The target is a SnoaL-like domain-containing protein from Pseudomonadota.

Target sequence: MTTDDNAHAELHALLENWVSAVRALDVPGITAHYSRDILAFDAVKQLQFKGVDAYARHWSECLQMCTQHTFDMHQLSFESSGDIAFGHYLAYCGGTDQDGVQNASWVRVTVGLRREQGQWKIAHEHYSIPFDPLTGQLLFDARP

Starting nanobody, numbered sequentially along the chain: EVQLVESGGGLVQAGGSLRLSCVASGIEGSLNLMAWYRQPPGNERDWVATILGDVTKYADSVKGRFTVSRDNAKNTLYLQMNSLEPEDTATYYCWDSSNQIWGQGTLVTVSS

Modelled complex:
Amino acid sequence: MTTDDNAHAELHALLENWVSAVRALDVPGITAHYSRDILAFDAVKQLQFKGVDAYARHWSECLQMCTQHTFDMHQLSFESSGDIAFGHYLAYCGGTDQDGVQNASWVRVTVGLRREQGQWKIAHEHYSIPFDPLTGQLLFDARP
Amino acid sequence: EVQLVESGGGLVQAGGSLRLSCVASGIEGSLNLMAWYRQPPGNERDWVATILGDVTKYADSVKGRFTVSRDNAKNTLYLQMNSLEPEDTATYYCWDSSNQIWGQGTLVTVSS
């Protein structure tokens, strides 16, 4: 697989801008990076979110549950070919709930990207947390 | 139907102040996450400030000069803008997360 240096720089800049919007609680800024027909698999709530409007509502609901938000990307890596790319990273993310308790954990993230009219857009996101199959519990204390 | 109406825009000299208001109507619940954006002439809409509960966040370009606040009893979001600069010239919009709606905007013009 041949890596395009320009695409790599553009994809890193996209995710940096996206993370800045997450930290600002800027939902329109978050969703500006999404394809209109994004398919999202978040780790919580519904099995899937189809389309940017549904996913924007989900973002809005999740951000309103917490008063402080942490989102730190680690081990970010991309591969691209033509107008298609995918990437993956580990994120330390979470926030402070309404009782003032800070809850943050490591999650795994995979992103699929598509170049649309000269701009990269996130067409797919997949967040997951491993779970213990014997207990059914999420492994919130798992670490890189 | 939920509507957001901004007001308080106008012409002001550099160094001056304005207070913008965004009144929400048609609401059956509390507004929690709301934000201010601005669109300079001929440019894209830029994020300015966010409020969520007691947490506020500001774009670097307005930090220390702008203050977002709200009055839940009046369902009104405010943006106090001090030390205005010509670069602050824009149409200012409020946005409500719960309903995912924008207001109509209010124009702020800062003359040198």

All structures and binding effects described here are predicted by computation, and none has been measured.

The first mutant combines Asn32Thr in CDR1 with Ser97Phe in CDR3. In the starting design, Asn32 grazes target Gln64, and Ser97 hydrogen-bonds to target Ser60. The calculation strongly disfavors the pair, so the starting design remains the incumbent, the best design so far. No reliable binding pose emerges. A phenyl ring may be too bulky against the helix carrying Ser60, although the two mutations are not separated here.

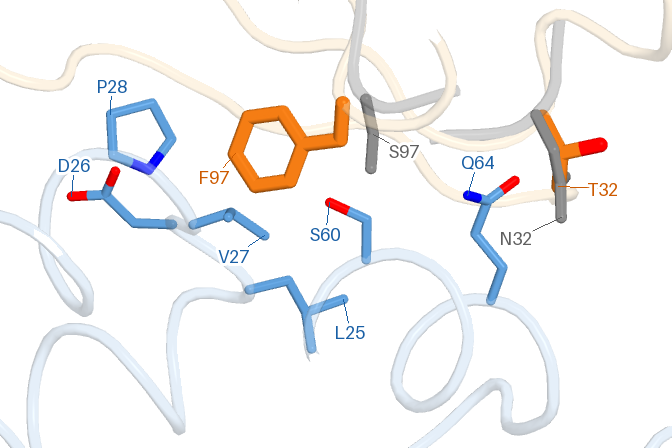
Ser97Phe and Asn32Thr on the incumbent's pose near target Val27, Ser60 and Gln64, with old side chains gray, new ones orange and target residues blue. Throughout, dashed lines are the polar contacts of just the one model drawn; the text follows the consensus of the predictions, so the two can differ.

Ser97Thr and Ser98Thr alter neighboring CDR3 serines that hydrogen-bond to target Ser60 and Gln64, respectively. The modelled interface deteriorates sharply, and the binder cannot be placed with confidence. Both hydroxyls survive the change, so the added methyl groups may crowd the helix or restrict the loop.

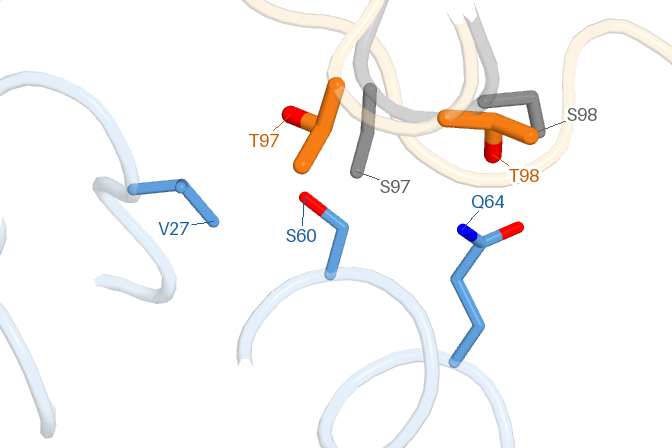
Ser97Thr and Ser98Thr on the incumbent's pose, with target Val27, Ser60 and Gln64.

Next, Leu52Gly removes a CDR2 side chain that rests on target Leu25 and Gln64, while Ser97Arg replaces the partner of target Ser60. This mutant is heavily disfavored and has no dependable pose. Lost hydrophobic packing at 52 and a long, charged side chain at 97 are both plausible causes.

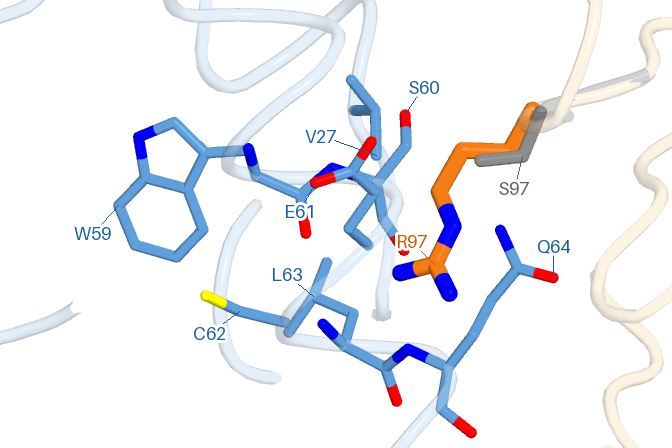
Ser97Arg on the incumbent's pose, beside target Val27 and the stretch from Trp59 to Gln64.

Lys57Ile changes a CDR2 lysine that lies along target Arg23, Ala24 and Leu25 and hydrogen-bonds to the Arg23 backbone. The calculation disfavors it by a wide margin, leaving the pose uncertain. Isoleucine is hydrophobic like the lysine stem, but probably lacks the reach and flexibility to follow this surface, and it has no amino group to offer the carbonyls at the helix end.

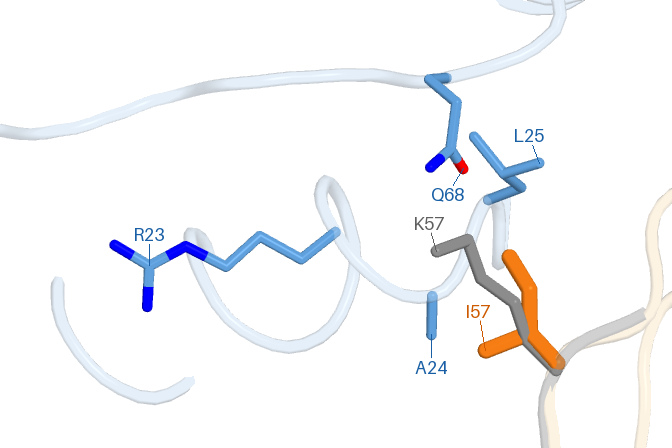
Lys57Ile on the incumbent's pose, with target Arg23, Ala24 and Leu25.

Trp95Leu reduces the CDR3 side chain that covers target Val27 and Pro28. The modelled interface deteriorates greatly, and no convincing complex is obtained. The broad indole ring likely shields this nonpolar patch in a way that the smaller leucine cannot.

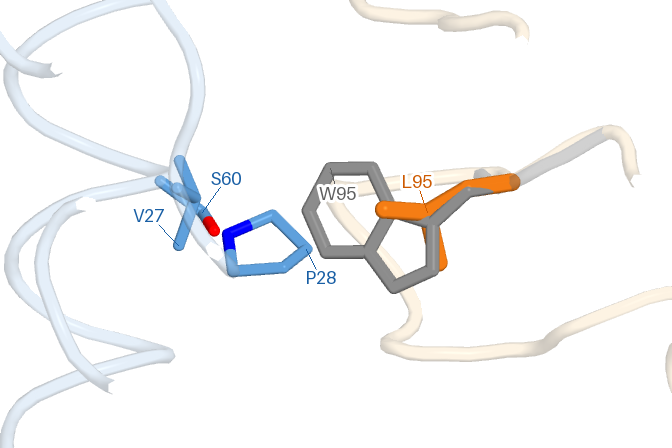
Trp95Leu on the incumbent's pose, with target Val27, Pro28 and Ser60.

Val55Ile is paired with Gln100Asp. Val55, in CDR2, only brushes target Thr67, whereas Gln100, in CDR3, lies against target Ala56 and Arg57 and hydrogen-bonds to the latter's backbone. The pair is strongly disfavored, with no trustworthy pose. Aspartate might complement the arginine, but it is short, costly to desolvate and near target Asp53. The larger residue at 55 could also contribute.

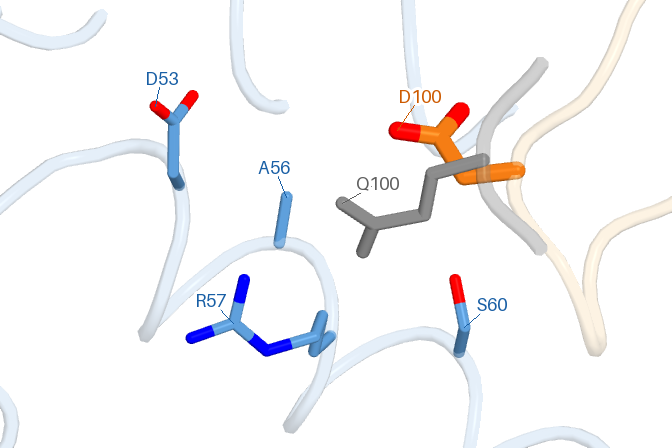
Gln100Asp beside target Asp53, Ala56, Arg57 and Ser60.

Leu33Tyr and Ser98His both enlarge residues next to target Gln64: Leu33, in CDR1, packs against it and Leu63, and Ser98 hydrogen-bonds to it. The modelled interface becomes much worse, and the binder's placement is unresolved. Two rings may be more than this part of the helix can accommodate.

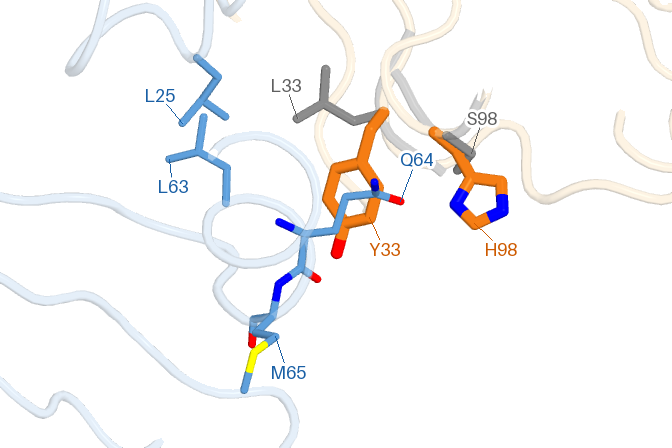
Leu33Tyr and Ser98His on the incumbent's pose, with target Leu25, Leu63 and Gln64.

Val55His and Lys57Glu modify CDR2, where Val55 skims target Thr67 and Lys57 runs across target Arg23 to Leu25. The calculation again disfavors the mutant severely and finds no secure pose. Glutamate shortens the side chain at 57 and would face backbone carbonyls with a negative charge. Since isoleucine there is also disfavored, losing the lysine may suffice to explain the result.

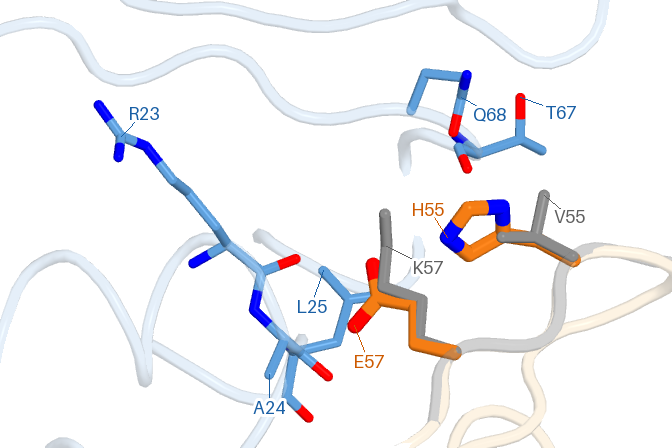
Lys57Glu and Val55His on the incumbent's pose, with target Arg23, Ala24, Leu25 and Thr67.

Val55Thr comes together with Ser98Asn, replacing the marginal contact with target Thr67 and the serine bonded to target Gln64. The modelled interface improves greatly, and this mutant becomes the incumbent. Thr55 hydrogen-bonds to the Thr67 backbone, Asn98 maintains the bond to Gln64, and binder Asn32 now bonds to Gln64 too. Threonine plausibly helps by adding a hydroxyl while keeping valine's shape, though the gain belongs to the pair.

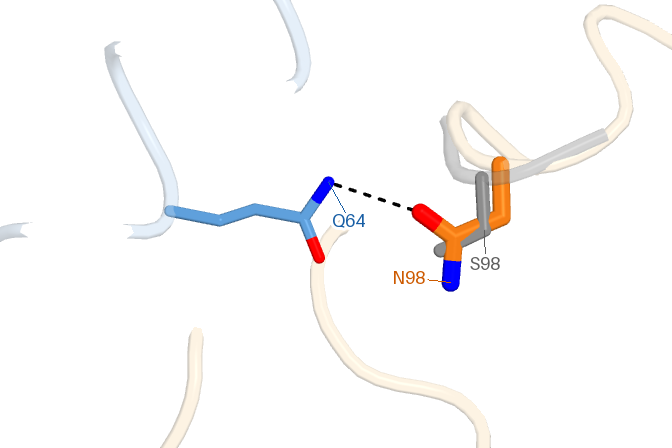
Ser98Asn beside target Gln64.

On this background, Ser97Gly is combined with the reversion Asn98Ser. Ser97 now makes only glancing contact with target Ser60 and Gln64, and Asn98 is bonded to Gln64. The calculation favors the mutant, and both mutations are carried forward with Thr55. Gly97 hydrogen-bonds to Ser60 through its backbone, and Ser98 keeps the Gln64 bond. Binder Leu33 gains packing on target Ser60 and binder Leu52 on target Leu63, while Asn32 loses its bond. Removing the side chain at 97 may let the loop sit closer, consistent with the poor showing of every mutant that enlarges it.

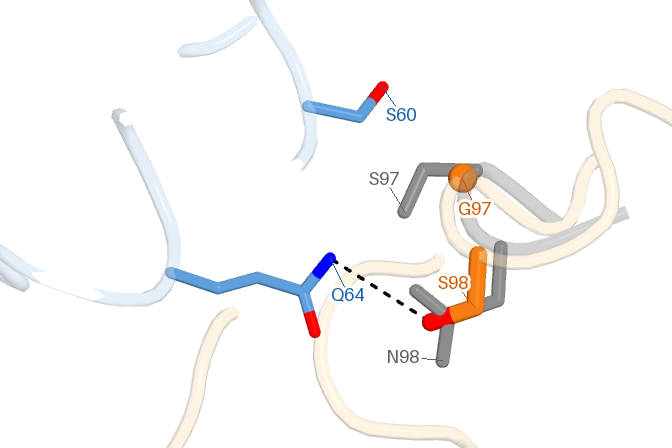
Asn98Ser and Ser97Gly with target Ser60 and Gln64.

Leu33Tyr is now made alone, at a leucine that contacts target Ser60 and Gln64. The modelled interface deteriorates markedly. The binder adopts a different pose, in which Tyr33 hydrogen-bonds to target Thr31 and packs against that residue, Asp53 and Ala56. The ring apparently does not fit the original site, and its new contacts do not compensate.

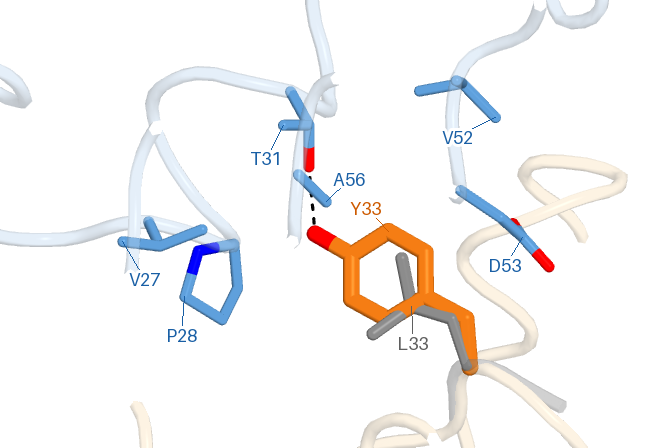
Leu33Tyr with the old binder laid onto the new pose, near target Thr31, Asp53 and Ala56.

Lys57Phe replaces a lysine that, in the incumbent, packs on target Ala24 and Leu25 without its earlier hydrogen bond. It is strongly disfavored, and no pose is well supported. With isoleucine, glutamate and phenylalanine all faring badly, the position seems to need a long, flexible chain, a positive charge or both.

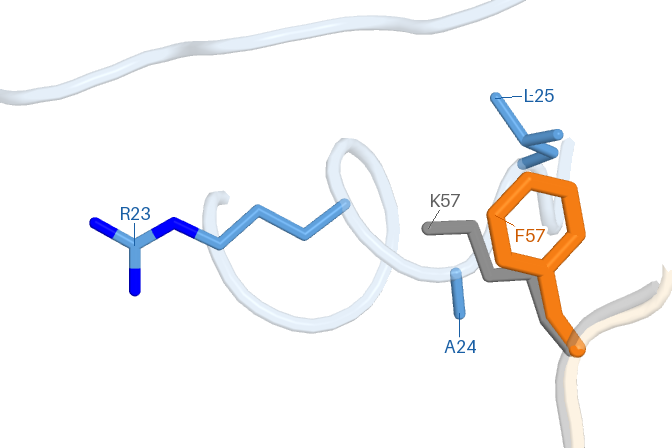
Lys57Phe on the incumbent's pose, with target Arg23, Ala24 and Leu25.

Leu52Tyr and Thr55Leu follow in CDR2. Leu52 sits among target Leu25, Leu63 and Gln64, and Thr55 only lightly touches target Leu25 and Thr67 in the current model. The modelled interface deteriorates steeply, with no credible placement of the binder. Tyrosine may overfill the space at 52, and leucine at 55 gives up the hydroxyl able to bond to the target loop.

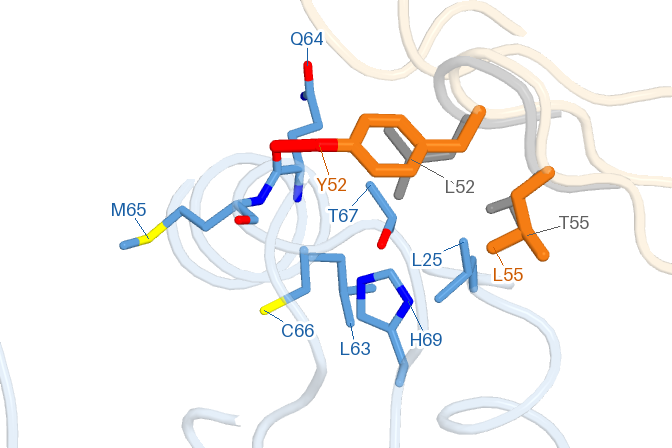
Leu52Tyr and Thr55Leu with target Leu25, Leu63, Gln64 and Thr67.

Gln100Leu changes a residue that packs on target Ala56 and Arg57 and, in the incumbent, hydrogen-bonds to target Ser60. This mutant is favored by the calculation and becomes the incumbent. Leu100 retains the packing without the hydrogen bond. Elsewhere, Asn32 regains its bond to target Gln64, and Leu52 loses contact with target Leu63. The alanine methyl and arginine stem probably form a largely nonpolar surface, which would suit leucine better than glutamine or the aspartate tried earlier.

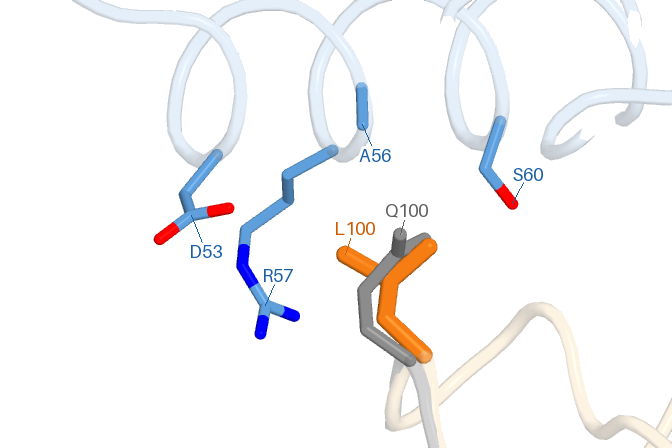
Gln100Leu beside target Asp53, Ala56, Arg57 and Ser60.

Leu33Ile and Leu52Asp alter two leucines that meet target Gln64, the first also touching target Ser60 and the second target Leu25. The calculation heavily disfavors the combination, and its pose is indeterminate. A carboxylate against Leu25 is a likely liability, but the different branching of isoleucine may matter as well.

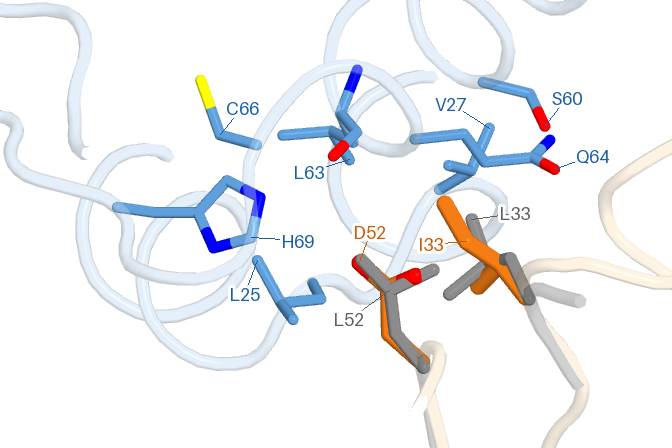
Leu33Ile and Leu52Asp on the incumbent's pose, with target Leu25, Ser60, Leu63 and Gln64.

Asn32Gln lengthens the CDR1 amide that hydrogen-bonds to target Gln64. The modelled interface is essentially unchanged, and the incumbent is retained. Gln32 makes only slight contact with Gln64, suggesting that the bond contributes little to predicted binding.

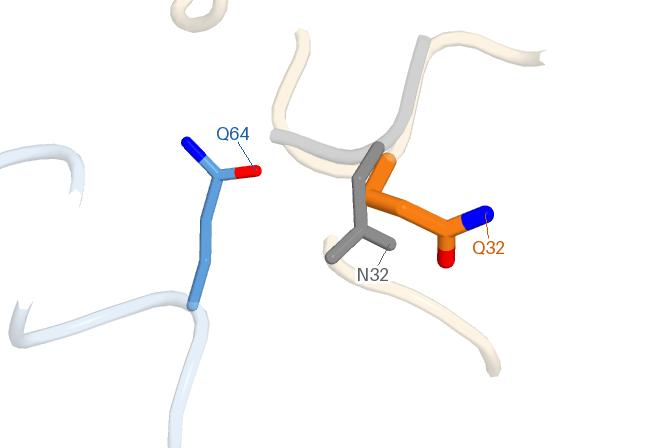
Asn32Gln beside target Gln64.

Asn32Thr replaces the same Gln64-bonded asparagine with a small, branched alcohol. The calculation is about indifferent, and Asn32 stays. Thr32 likewise just grazes target Gln64. This tolerance points to Ser97Phe as the likelier problem in the first mutant, although the backgrounds differ.

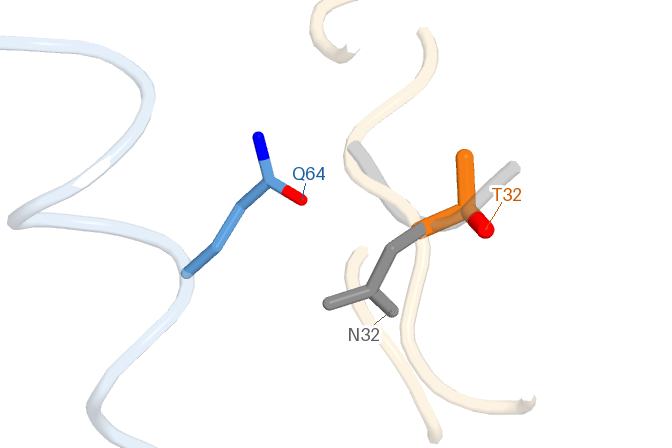
Asn32Thr beside target Gln64.

The best design overall carries Val55Thr, Ser97Gly and Gln100Leu. Its interface is confidently predicted, and the calculation favors it greatly over the starting design.

Final sequence: EVQLVESGGGLVQAGGSLRLSCVASGIEGSLNLMAWYRQPPGNERDWVATILGDTTKYADSVKGRFTVSRDNAKNTLYLQMNSLEPEDTATYYCWDGSNLIWGQGTLVTVSS

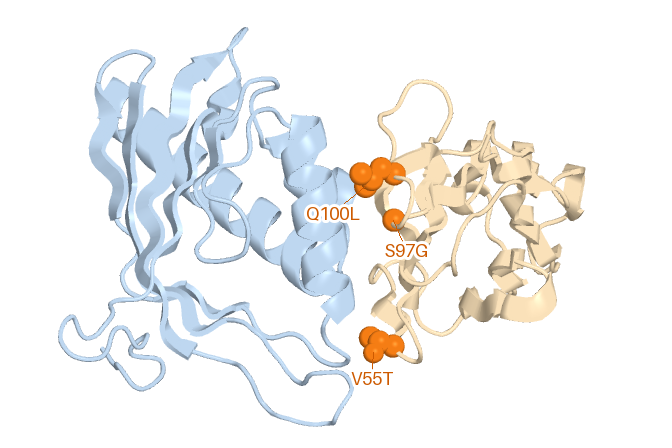
The final complex, with the target pale blue, the binder pale orange and side chains that differ from the start as orange spheres.

The predictions favor a binder that covers the target's Ala24 to Pro28 segment with large, mostly nonpolar side chains. Binder Trp95 lies over Val27 and Pro28, Leu52 meets Leu25, and the long, flexible Lys57 follows Ala24 and Leu25. Framework residues, never varied here, complete this face: Tyr37 bonds to Asp26, Trp47 packs on Ala24 and Asp26, and Trp102 rests on Pro28. Thr50 in CDR2, also unvaried, bonds to the Ala24 backbone.

Along the target helix from Ala56 to Gln64, the predictions favor a close fit, with leucine at binder positions 33 and 100, glycine at 97 and a small polar residue at 98. In the final model, the backbones of Gly97 and Ser98 bond to target Ser60 and Arg57, respectively. Threonine at 55 reaches the target Thr67 backbone, and position 32 tolerates several polar residues.

The calculation argues most directly against shrinking Trp95, replacing Lys57 or placing tyrosine at 33. On the less certain evidence of paired mutations, it also disfavors bulk at 55 and 97, replacing Leu52, and a negative charge at 100.